A nanobody against a DUF6455 domain-containing protein

The target is a DUF6455 domain-containing protein from Rhodobacterales: MQTLGDLRTHFWKTVAMGKTCGVDLQAAIREGILTEADYADAITRCRGCPEPESCRKWLLEHDRADAPPEFCTNRALWTELMAG

The starting nanobody, numbered sequentially rather than by an antibody scheme, is: EVQLVESGGGVVQPGGSLRLSCAASGFSLSDRFLYWYRQAAGIERELIASISVYGGTDYVDSVKGRFTISRDNSENTMYLQMNSLRAEDTGLYYCAKLSSKSEPGYIPGAYSLYWGQGTLVTVSS

Structure prediction before any mutation:
Amino acid sequence: MQTLGDLRTHFWKTVAMGKTCGVDLQAAIREGILTEADYADAITRCRGCPEPESCRKWLLEHDRADAPPEFCTNRALWTELMAG
Amino acid sequence: EVQLVESGGGVVQPGGSLRLSCAASGFSLSDRFLYWYRQAAGIERELIASISVYGGTDYVDSVKGRFTISRDNSENTMYLQMNSLRAEDTGLYYCAKLSSKSEPGYIPGAYSLYWGQGTLVTVSS
Repeated sequence: MQTLGDLRTHFWKTVAMGKTCGVDLQAAIREGILTEADYADAITRCRGCPEPESCRKWLLEHDRADAPPEFCTNRALWTELMAG
Repeated sequence: EVQLVESGGGVVQPGGSLRLSCAASGFSLSDRFLYWYRQAAGIERELIASISVYGGTDYVDSVKGRFTISRDNSENTMYLQMNSLRAEDTGLYYCAKLSSKSEPGYIPGAYSLYWGQGTLVTVSS
């Protein structure tokens, strides 16, 4: 059984990954695109990430990206919300 | 060209069932957020069901346990199975997806929905 990562840390990582990919999760919720359940699920998927140090380093190295990193458990979420 | 086409609406008695289809063309339904909305006379469209990129589903309370959203990637079609229909389920039913860059109404940095034409469901004794 894998212990889930810290909620506060993974909340901010989820938001930061979105912003780096050009996605504003709060706006998506205001526009009715994401439900609160979808948002909570995204944070929970991030808390289960096997690559938290790779994520931290990646976020430090990127202000903006054209695609999420391959290791990101929310990769499909970012890809859909970036699809424009 | 991108299209969403709803079908399967009709007249049904209370307690009956209908299955709505939303056939997509010009794009793939795979790995997308997909939605069903409905609109009764005199009110705004309301979200009734959604399916996430991961296959997670969500429903408004009034349809939970009665309606099931699903997606068939091989047919490029989304479905809404509606059971135990009630008079208050009467309305025009729409499927929707997020607008993409190549579609009318796309706004960079904002979220908008691309809609089908709707299919009418009437629940009447």

Nothing here is measured at the bench: every structure is predicted, and every effect is judged from the computed interface.

The first mutant is Ser99→Asn, in the binder's CDR3, where the serine only grazes the target's Ala83. The mutation is predicted to be tolerated. Asparagine brushes Ala83 and Gly84, probably too lightly to matter, and the starting design remains the baseline for comparison.

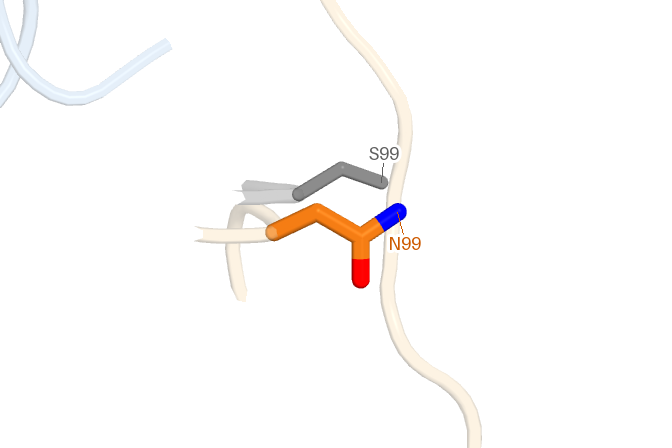
Ser99→Asn, with the old side chain gray and the new one orange; target residues, blue in close-ups, are too distant to be drawn here. Here and below, any dashes link polar atoms that lie close in one sampled model; the text follows the consensus of the predictions, so the two can differ.

Ser100→Phe/Tyr111→Arg alters two CDR3 residues. Ser100 has no lasting contact, whereas Tyr111 lies against the target's Ala27, Ala28, Glu31, Ile33 and Leu81. Predicted affinity falls, and the mutant cannot be placed reliably on the target. A charged arginine may suit this mostly nonpolar patch less well than a ring does, although the added phenylalanine could also be responsible.

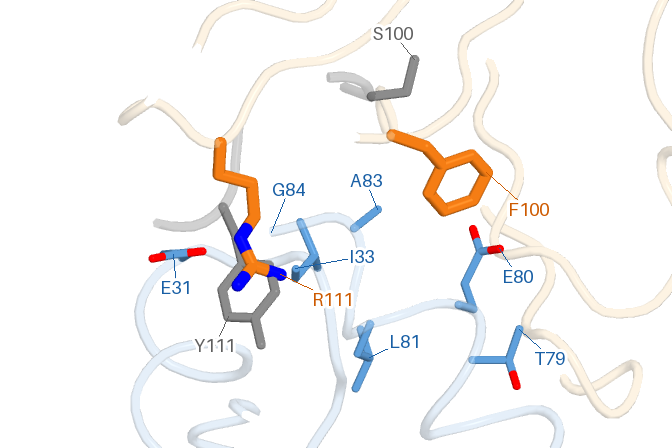
Ser100→Phe/Tyr111→Arg, with target residues including Glu31, Ile33, Glu80, Leu81 and Ala83.

Tyr106→Val removes a CDR3 ring that just reaches the target's Gly84. Computed binding stays about level. Valine makes no steady contact, while the binder's Lys101 settles against target Ala83. The ring appears dispensable here, but the mutation is not kept.

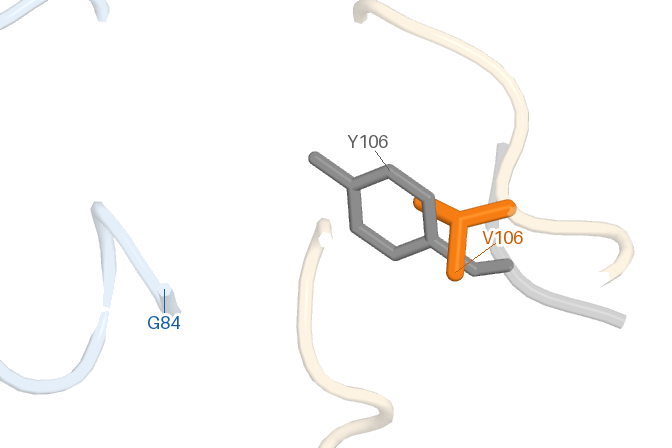
Tyr106→Val beside the target's Gly84.

In CDR2, Ser50→Asn replaces a serine in marginal contact with the target's Thr35. Predicted affinity is essentially unchanged, so the baseline stands. Asparagine does form a hydrogen bond to target Asp38, but this may only repay the cost of taking both polar groups away from water.

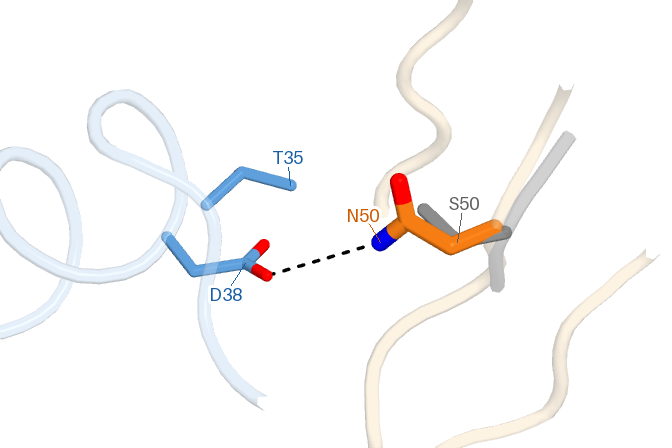
Ser50→Asn with the target's Thr35 and Asp38.

Tyr35→Leu/Ser50→Tyr changes the same serine together with a CDR1 tyrosine, which rests on the target's Ile33 and hydrogen-bonds to its backbone. Computed binding goes down sharply, leaving no dependable model of the complex. Leucine cannot supply that hydrogen bond, and a tyrosine at position 50 may crowd the surface near target Thr35. Either could account for the loss.

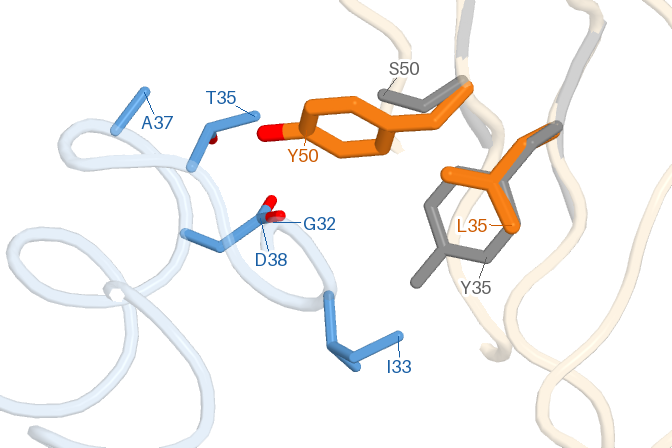
Tyr35→Leu/Ser50→Tyr laid onto the baseline pose, with the target's Gly32, Ile33, Thr35, Ala37 and Asp38.

Tyr54→Arg/Lys101→Ala/Tyr111→Phe spans two loops. Tyr54, in CDR2, contacts the target's Arg45, Ala76 and Leu77 and hydrogen-bonds to the backbone of Thr73 and Leu77. In CDR3, Lys101 has no stable partner and Tyr111 covers the patch around target Ala28 and Ile33. The combination is predicted to be severely damaging, and its contacts are uncertain. Placing an arginine beside the target's positively charged Arg45 is a plausible cause, though this mutant does not isolate it.

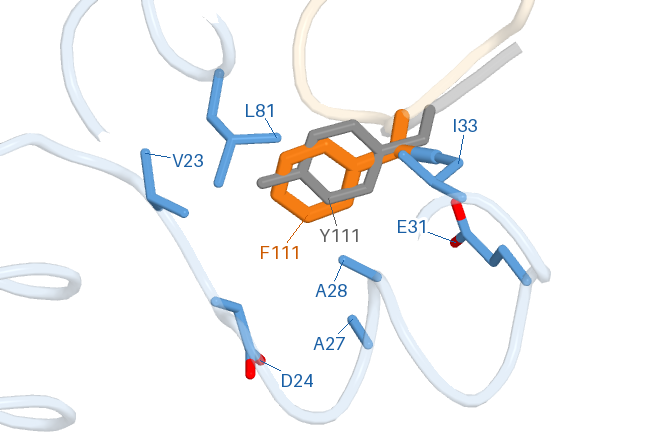
Tyr111→Phe, with target residues including Ala27, Ala28, Glu31, Ile33 and Leu81.

In Ser52→Asn/Leu98→Phe, the CDR2 serine being replaced skims the target's Asp38, and the CDR3 leucine sits against the target's Ile33 and Glu80. Computed binding goes down. No trustworthy arrangement emerges to show why, but both replacements are larger than the originals, so space may be limited at one site or both.

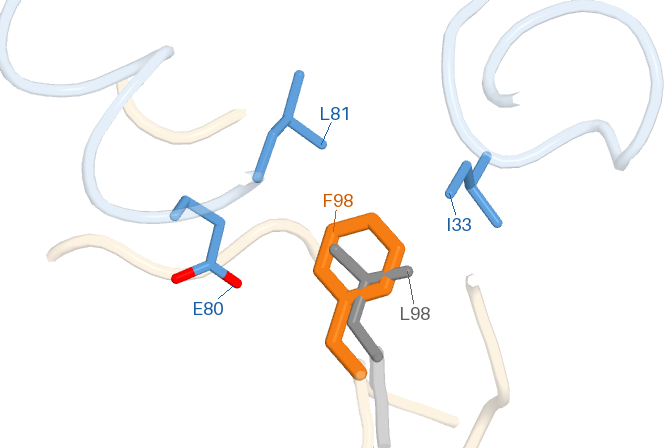
Leu98→Phe with the target's Ile33, Glu80 and Leu81.

Phe33→Tyr/Tyr54→Arg pairs the replacement of the tyrosine beside target Arg45 with a mutation in CDR1. There, Phe33 touches the target's Leu34, Leu77, Glu80 and Leu81 and makes a backbone hydrogen bond to Glu80. Predicted affinity falls steeply, with no well-defined binding mode. Both mutants containing Arg54 fare badly, consistent with charge repulsion, although pushing a hydroxyl among the target's leucines could be costly too.

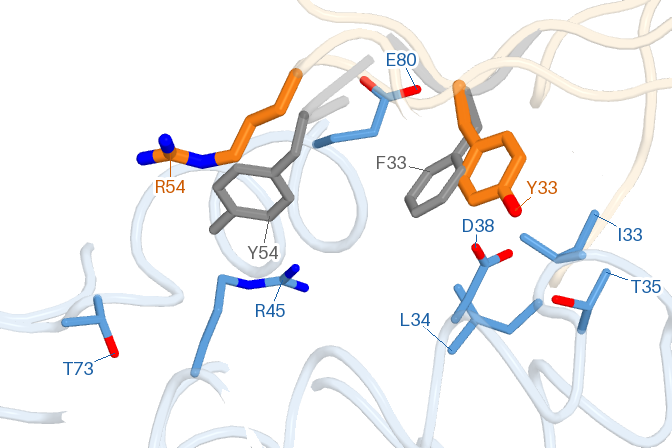
Phe33→Tyr/Tyr54→Arg overlaid on the baseline pose, with target residues including Leu34, Arg45, Thr73 and Glu80.

Phe33→Pro/Tyr54→Phe changes the same two residues, both of which touch the target's Leu77. This pair is predicted to be strongly damaging, and the complex cannot be modelled with confidence. Proline restricts the backbone and lacks an amide hydrogen, so it may distort CDR1, while phenylalanine at position 54 has no hydroxyl for hydrogen bonding. Their separate effects are unknown.

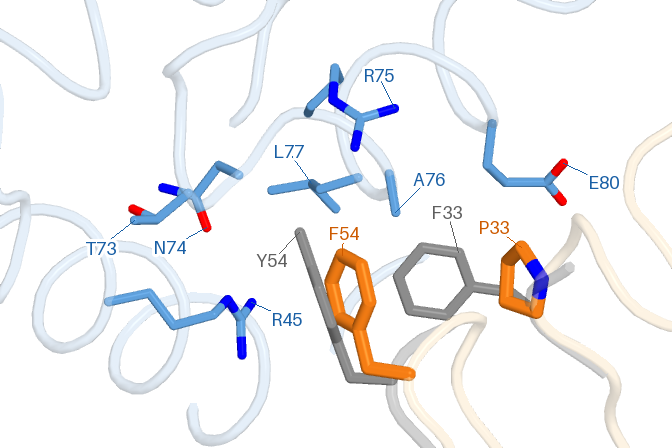
Phe33→Pro/Tyr54→Phe laid onto the baseline pose, with target residues including Arg45, Thr73, Ala76, Leu77 and Glu80.

Gly56→Arg/Asp58→Ser lies in CDR2, where the glycine makes no regular contact and the aspartate hydrogen-bonds to the target's Thr35. Predicted affinity rises, and this mutant becomes the baseline. Arg56 lies along the target's Ala37 and Asp38 and forms salt bridges with Asp38 and Asp41, while Ser58 keeps only a faint contact with Thr35. Adding a positive charge and removing a negative one should both suit this acidic helix, so the credit may be shared.

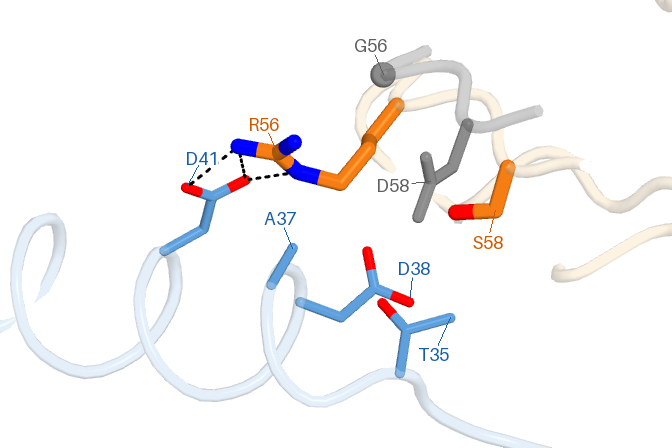
Gly56→Arg/Asp58→Ser with the target's Thr35, Ala37, Asp38 and Asp41.

On this baseline comes Tyr54→Trp/Arg56→His/Tyr111→Val. Tyr54 contacts the target's Arg45, Ala76 and Leu77, Arg56 holds its salt bridges, and Tyr111 meets the target's Ala28, Glu31 and Ile33. The mutant is predicted to be damaging. Tryptophan spreads over target Asp38, Asp41, Ala42, Arg45 and Leu77, but lacks the tyrosine's hydrogen bond to the Leu77 backbone. Histidine scarcely reaches Asp38, and valine retains only Ile33. The larger ring apparently cannot make up for the lost polar interactions and the thinner packing at position 111.

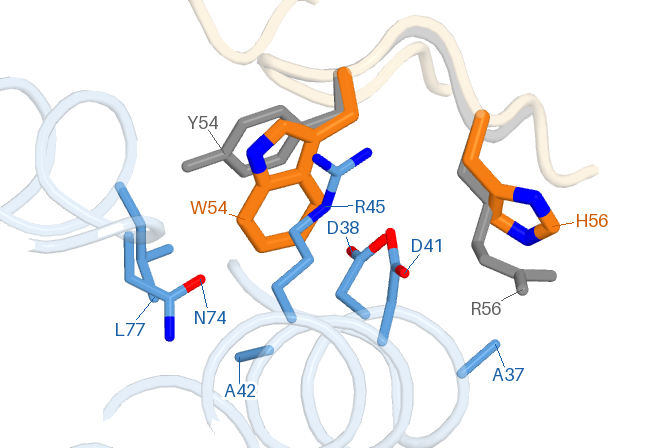
Tyr54→Trp/Arg56→His, with target residues including Asp38, Asp41, Ala42, Arg45 and Leu77.

Ser52→Phe/Tyr54→Trp enlarges both the serine bordering target Asp38 and the tyrosine lying against target Arg45 and Leu77. Computed binding goes down a long way, and no reliable placement is found. Since the previous mutant still docks with Trp54, suspicion rests on Phe52, or on crowding between two large rings in one loop.

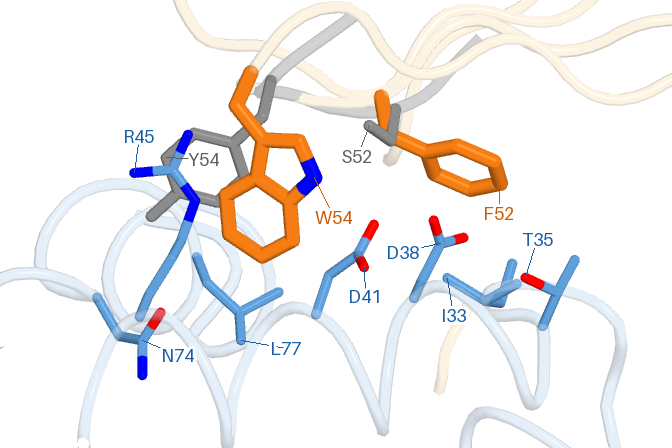
Ser52→Phe/Tyr54→Trp, with target residues including Thr35, Asp38, Asp41, Arg45 and Leu77.

Phe33→Leu acts alone on the ring that contacts the target's Leu34, Leu77, Glu80 and Leu81. It is predicted to be advantageous and joins the baseline. Leucine gives up Leu77 but keeps the other contacts and the backbone hydrogen bond to Glu80. Other binder residues adjust. Tyr54 gains a hydrogen bond to target Asn74 while losing its Ala76 contact and its bond to the Leu77 backbone, Tyr106 comes to rest on target Ala83, and Arg56 loses its salt bridge to target Asp38. These trades do not clearly explain the gain, but a smaller hydrophobic side chain may let the surfaces seat more comfortably.

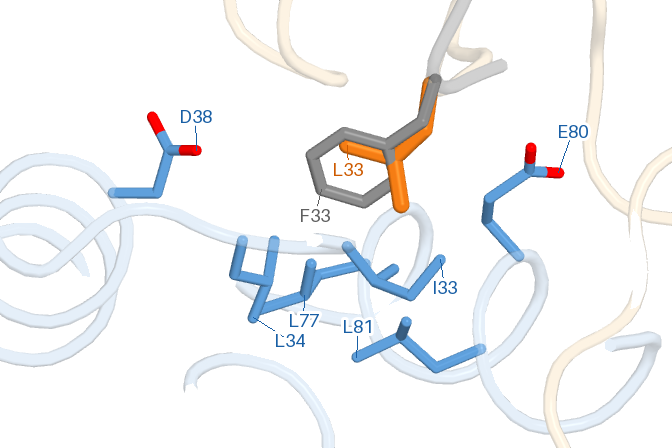
Phe33→Leu, with target residues including Leu34, Leu77, Glu80 and Leu81.

Leu33→Asn/Leu98→Asp/Tyr106→Arg makes three side chains more polar. Leu33 contacts the target's Leu34, Glu80 and Leu81, Leu98 its Ile33 and Glu80, and Tyr106 its Ala83. Predicted affinity falls greatly, and the bound arrangement becomes uncertain. The likeliest reasons are the loss of both leucines' nonpolar packing and the arrival of a carboxylate near Glu80, though Arg106 may contribute.

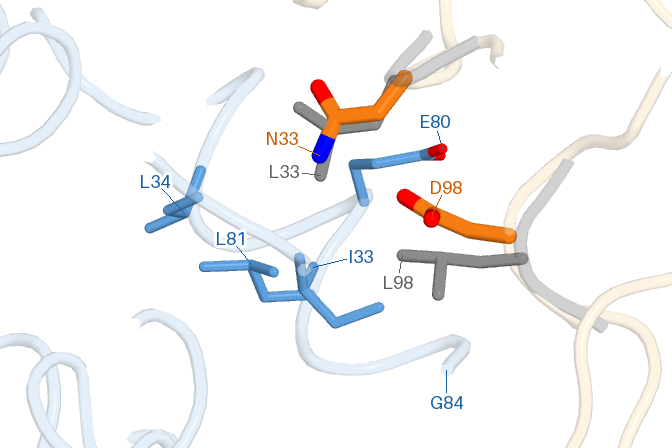
Leu33→Asn/Leu98→Asp overlaid on the baseline pose, with the target's Ile33, Leu34, Glu80, Leu81 and Gly84.

Leu33→Gln/Arg56→Lys replaces the leucine beside target Leu34 and Leu81, along with the arginine that now touches target Ala37 and pairs with Asp41. With these two mutations, computed binding goes down. Glutamine keeps the interactions with Glu80 and adds a hydrogen bond to target Asp38, but leaves both target leucines. Lysine lies against Asp41 and preserves that salt bridge. The binder's Tyr54 also loses its bond to Asn74, and Tyr106 its contact with Ala83. The new polar bond seems a poor exchange for hydrophobic packing, although lysine may share the blame.

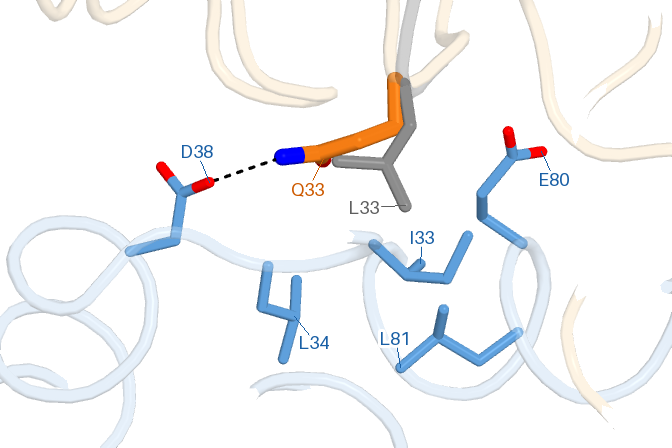
Leu33→Gln with the target's Ile33, Leu34, Asp38, Glu80 and Leu81.

In Ser58→Asn/Ser99→Ala/Tyr111→Phe, both serines start with only glancing contacts, Ser58 with the target's Thr35 and Ser99 with its Ala83 and Gly84. Tyr111 at this stage touches target Ala28, Ile33, Leu81 and Gly84. Computed binding goes up, and all three mutations are kept. Asn58 sits against Thr35 and hydrogen-bonds to it and to target Asp38, Ala99 remains peripheral, and Phe111 covers target Ala27, Ala28 and Ile33. The binder's Arg56 gains packing against Asp38 and its Leu98 against Leu81, while its Asp31 leaves target Ala76. A neutral amide that bonds to both threonine and aspartate is an attractive explanation, but none of the three mutations is tested alone. The result also suggests that Phe111 is not the main fault in the earlier triple mutant containing Arg54.

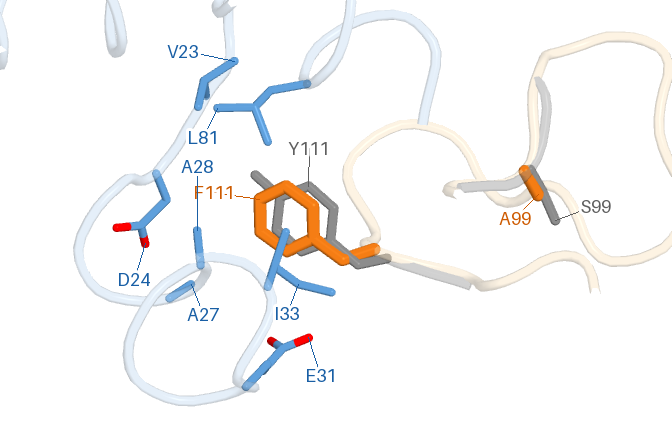
Ser99→Ala/Tyr111→Phe, with target residues including Ala27, Ala28, Glu31, Ile33 and Leu81.

This mutant is the best design overall and differs from the start by Phe33→Leu/Gly56→Arg/Asp58→Asn/Ser99→Ala/Tyr111→Phe. Its predicted binding is far better than that of the starting nanobody, although the modelled interface is only moderately confident.

Its sequence is: EVQLVESGGGVVQPGGSLRLSCAASGFSLSDRLLYWYRQAAGIERELIASISVYGRTNYVDSVKGRFTISRDNSENTMYLQMNSLRAEDTGLYYCAKLASKSEPGYIPGAFSLYWGQGTLVTVSS

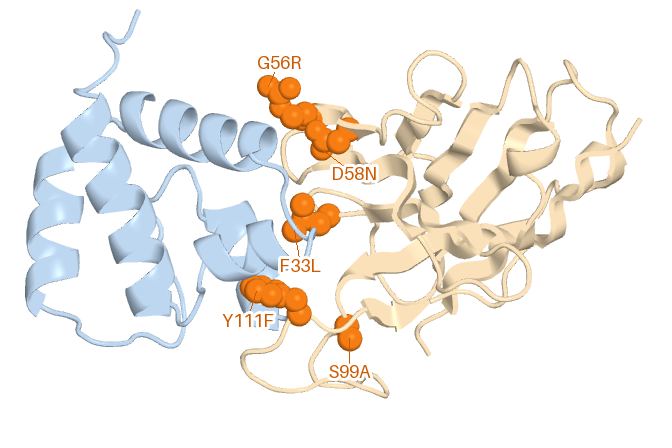
The whole final complex, with the target pale blue, the binder pale orange and the side chains that differ from the start as orange spheres.

The predictions favor a binder that covers the target's nonpolar Ile33, Leu34 and Leu81 with hydrophobic side chains of fitting size. At binder position 33, leucine is preferred to phenylalanine, the only gain traced to a single mutation. Leu98 and an aromatic ring at position 111, with or without a hydroxyl, extend this packing. Around them, the binder's Tyr35 bonds to the backbone of target Ile33, Arg32 forms a salt bridge with target Glu80, and Val53 rests on target Ala76, Leu77 and Glu80, though Arg32 and Val53 are never varied. In CDR2, the favored set is tyrosine at 54, for packing and hydrogen bonding near target Asn74 and Leu77, arginine at 56, facing target Asp38 and Asp41, and a neutral asparagine at 58, bridging target Thr35 and Asp38.

The predictions disfavor polar residues or proline at binder position 33, aspartate or phenylalanine at 98, arginine at 54 or 111, bulky rings at 50 or 52, and the loss of Tyr35. Each of these warnings comes from mutants with several changes and is therefore provisional. The single mutations at the lightly engaged positions 50, 99 and 106 make little difference to computed binding, even when one adds a hydrogen bond.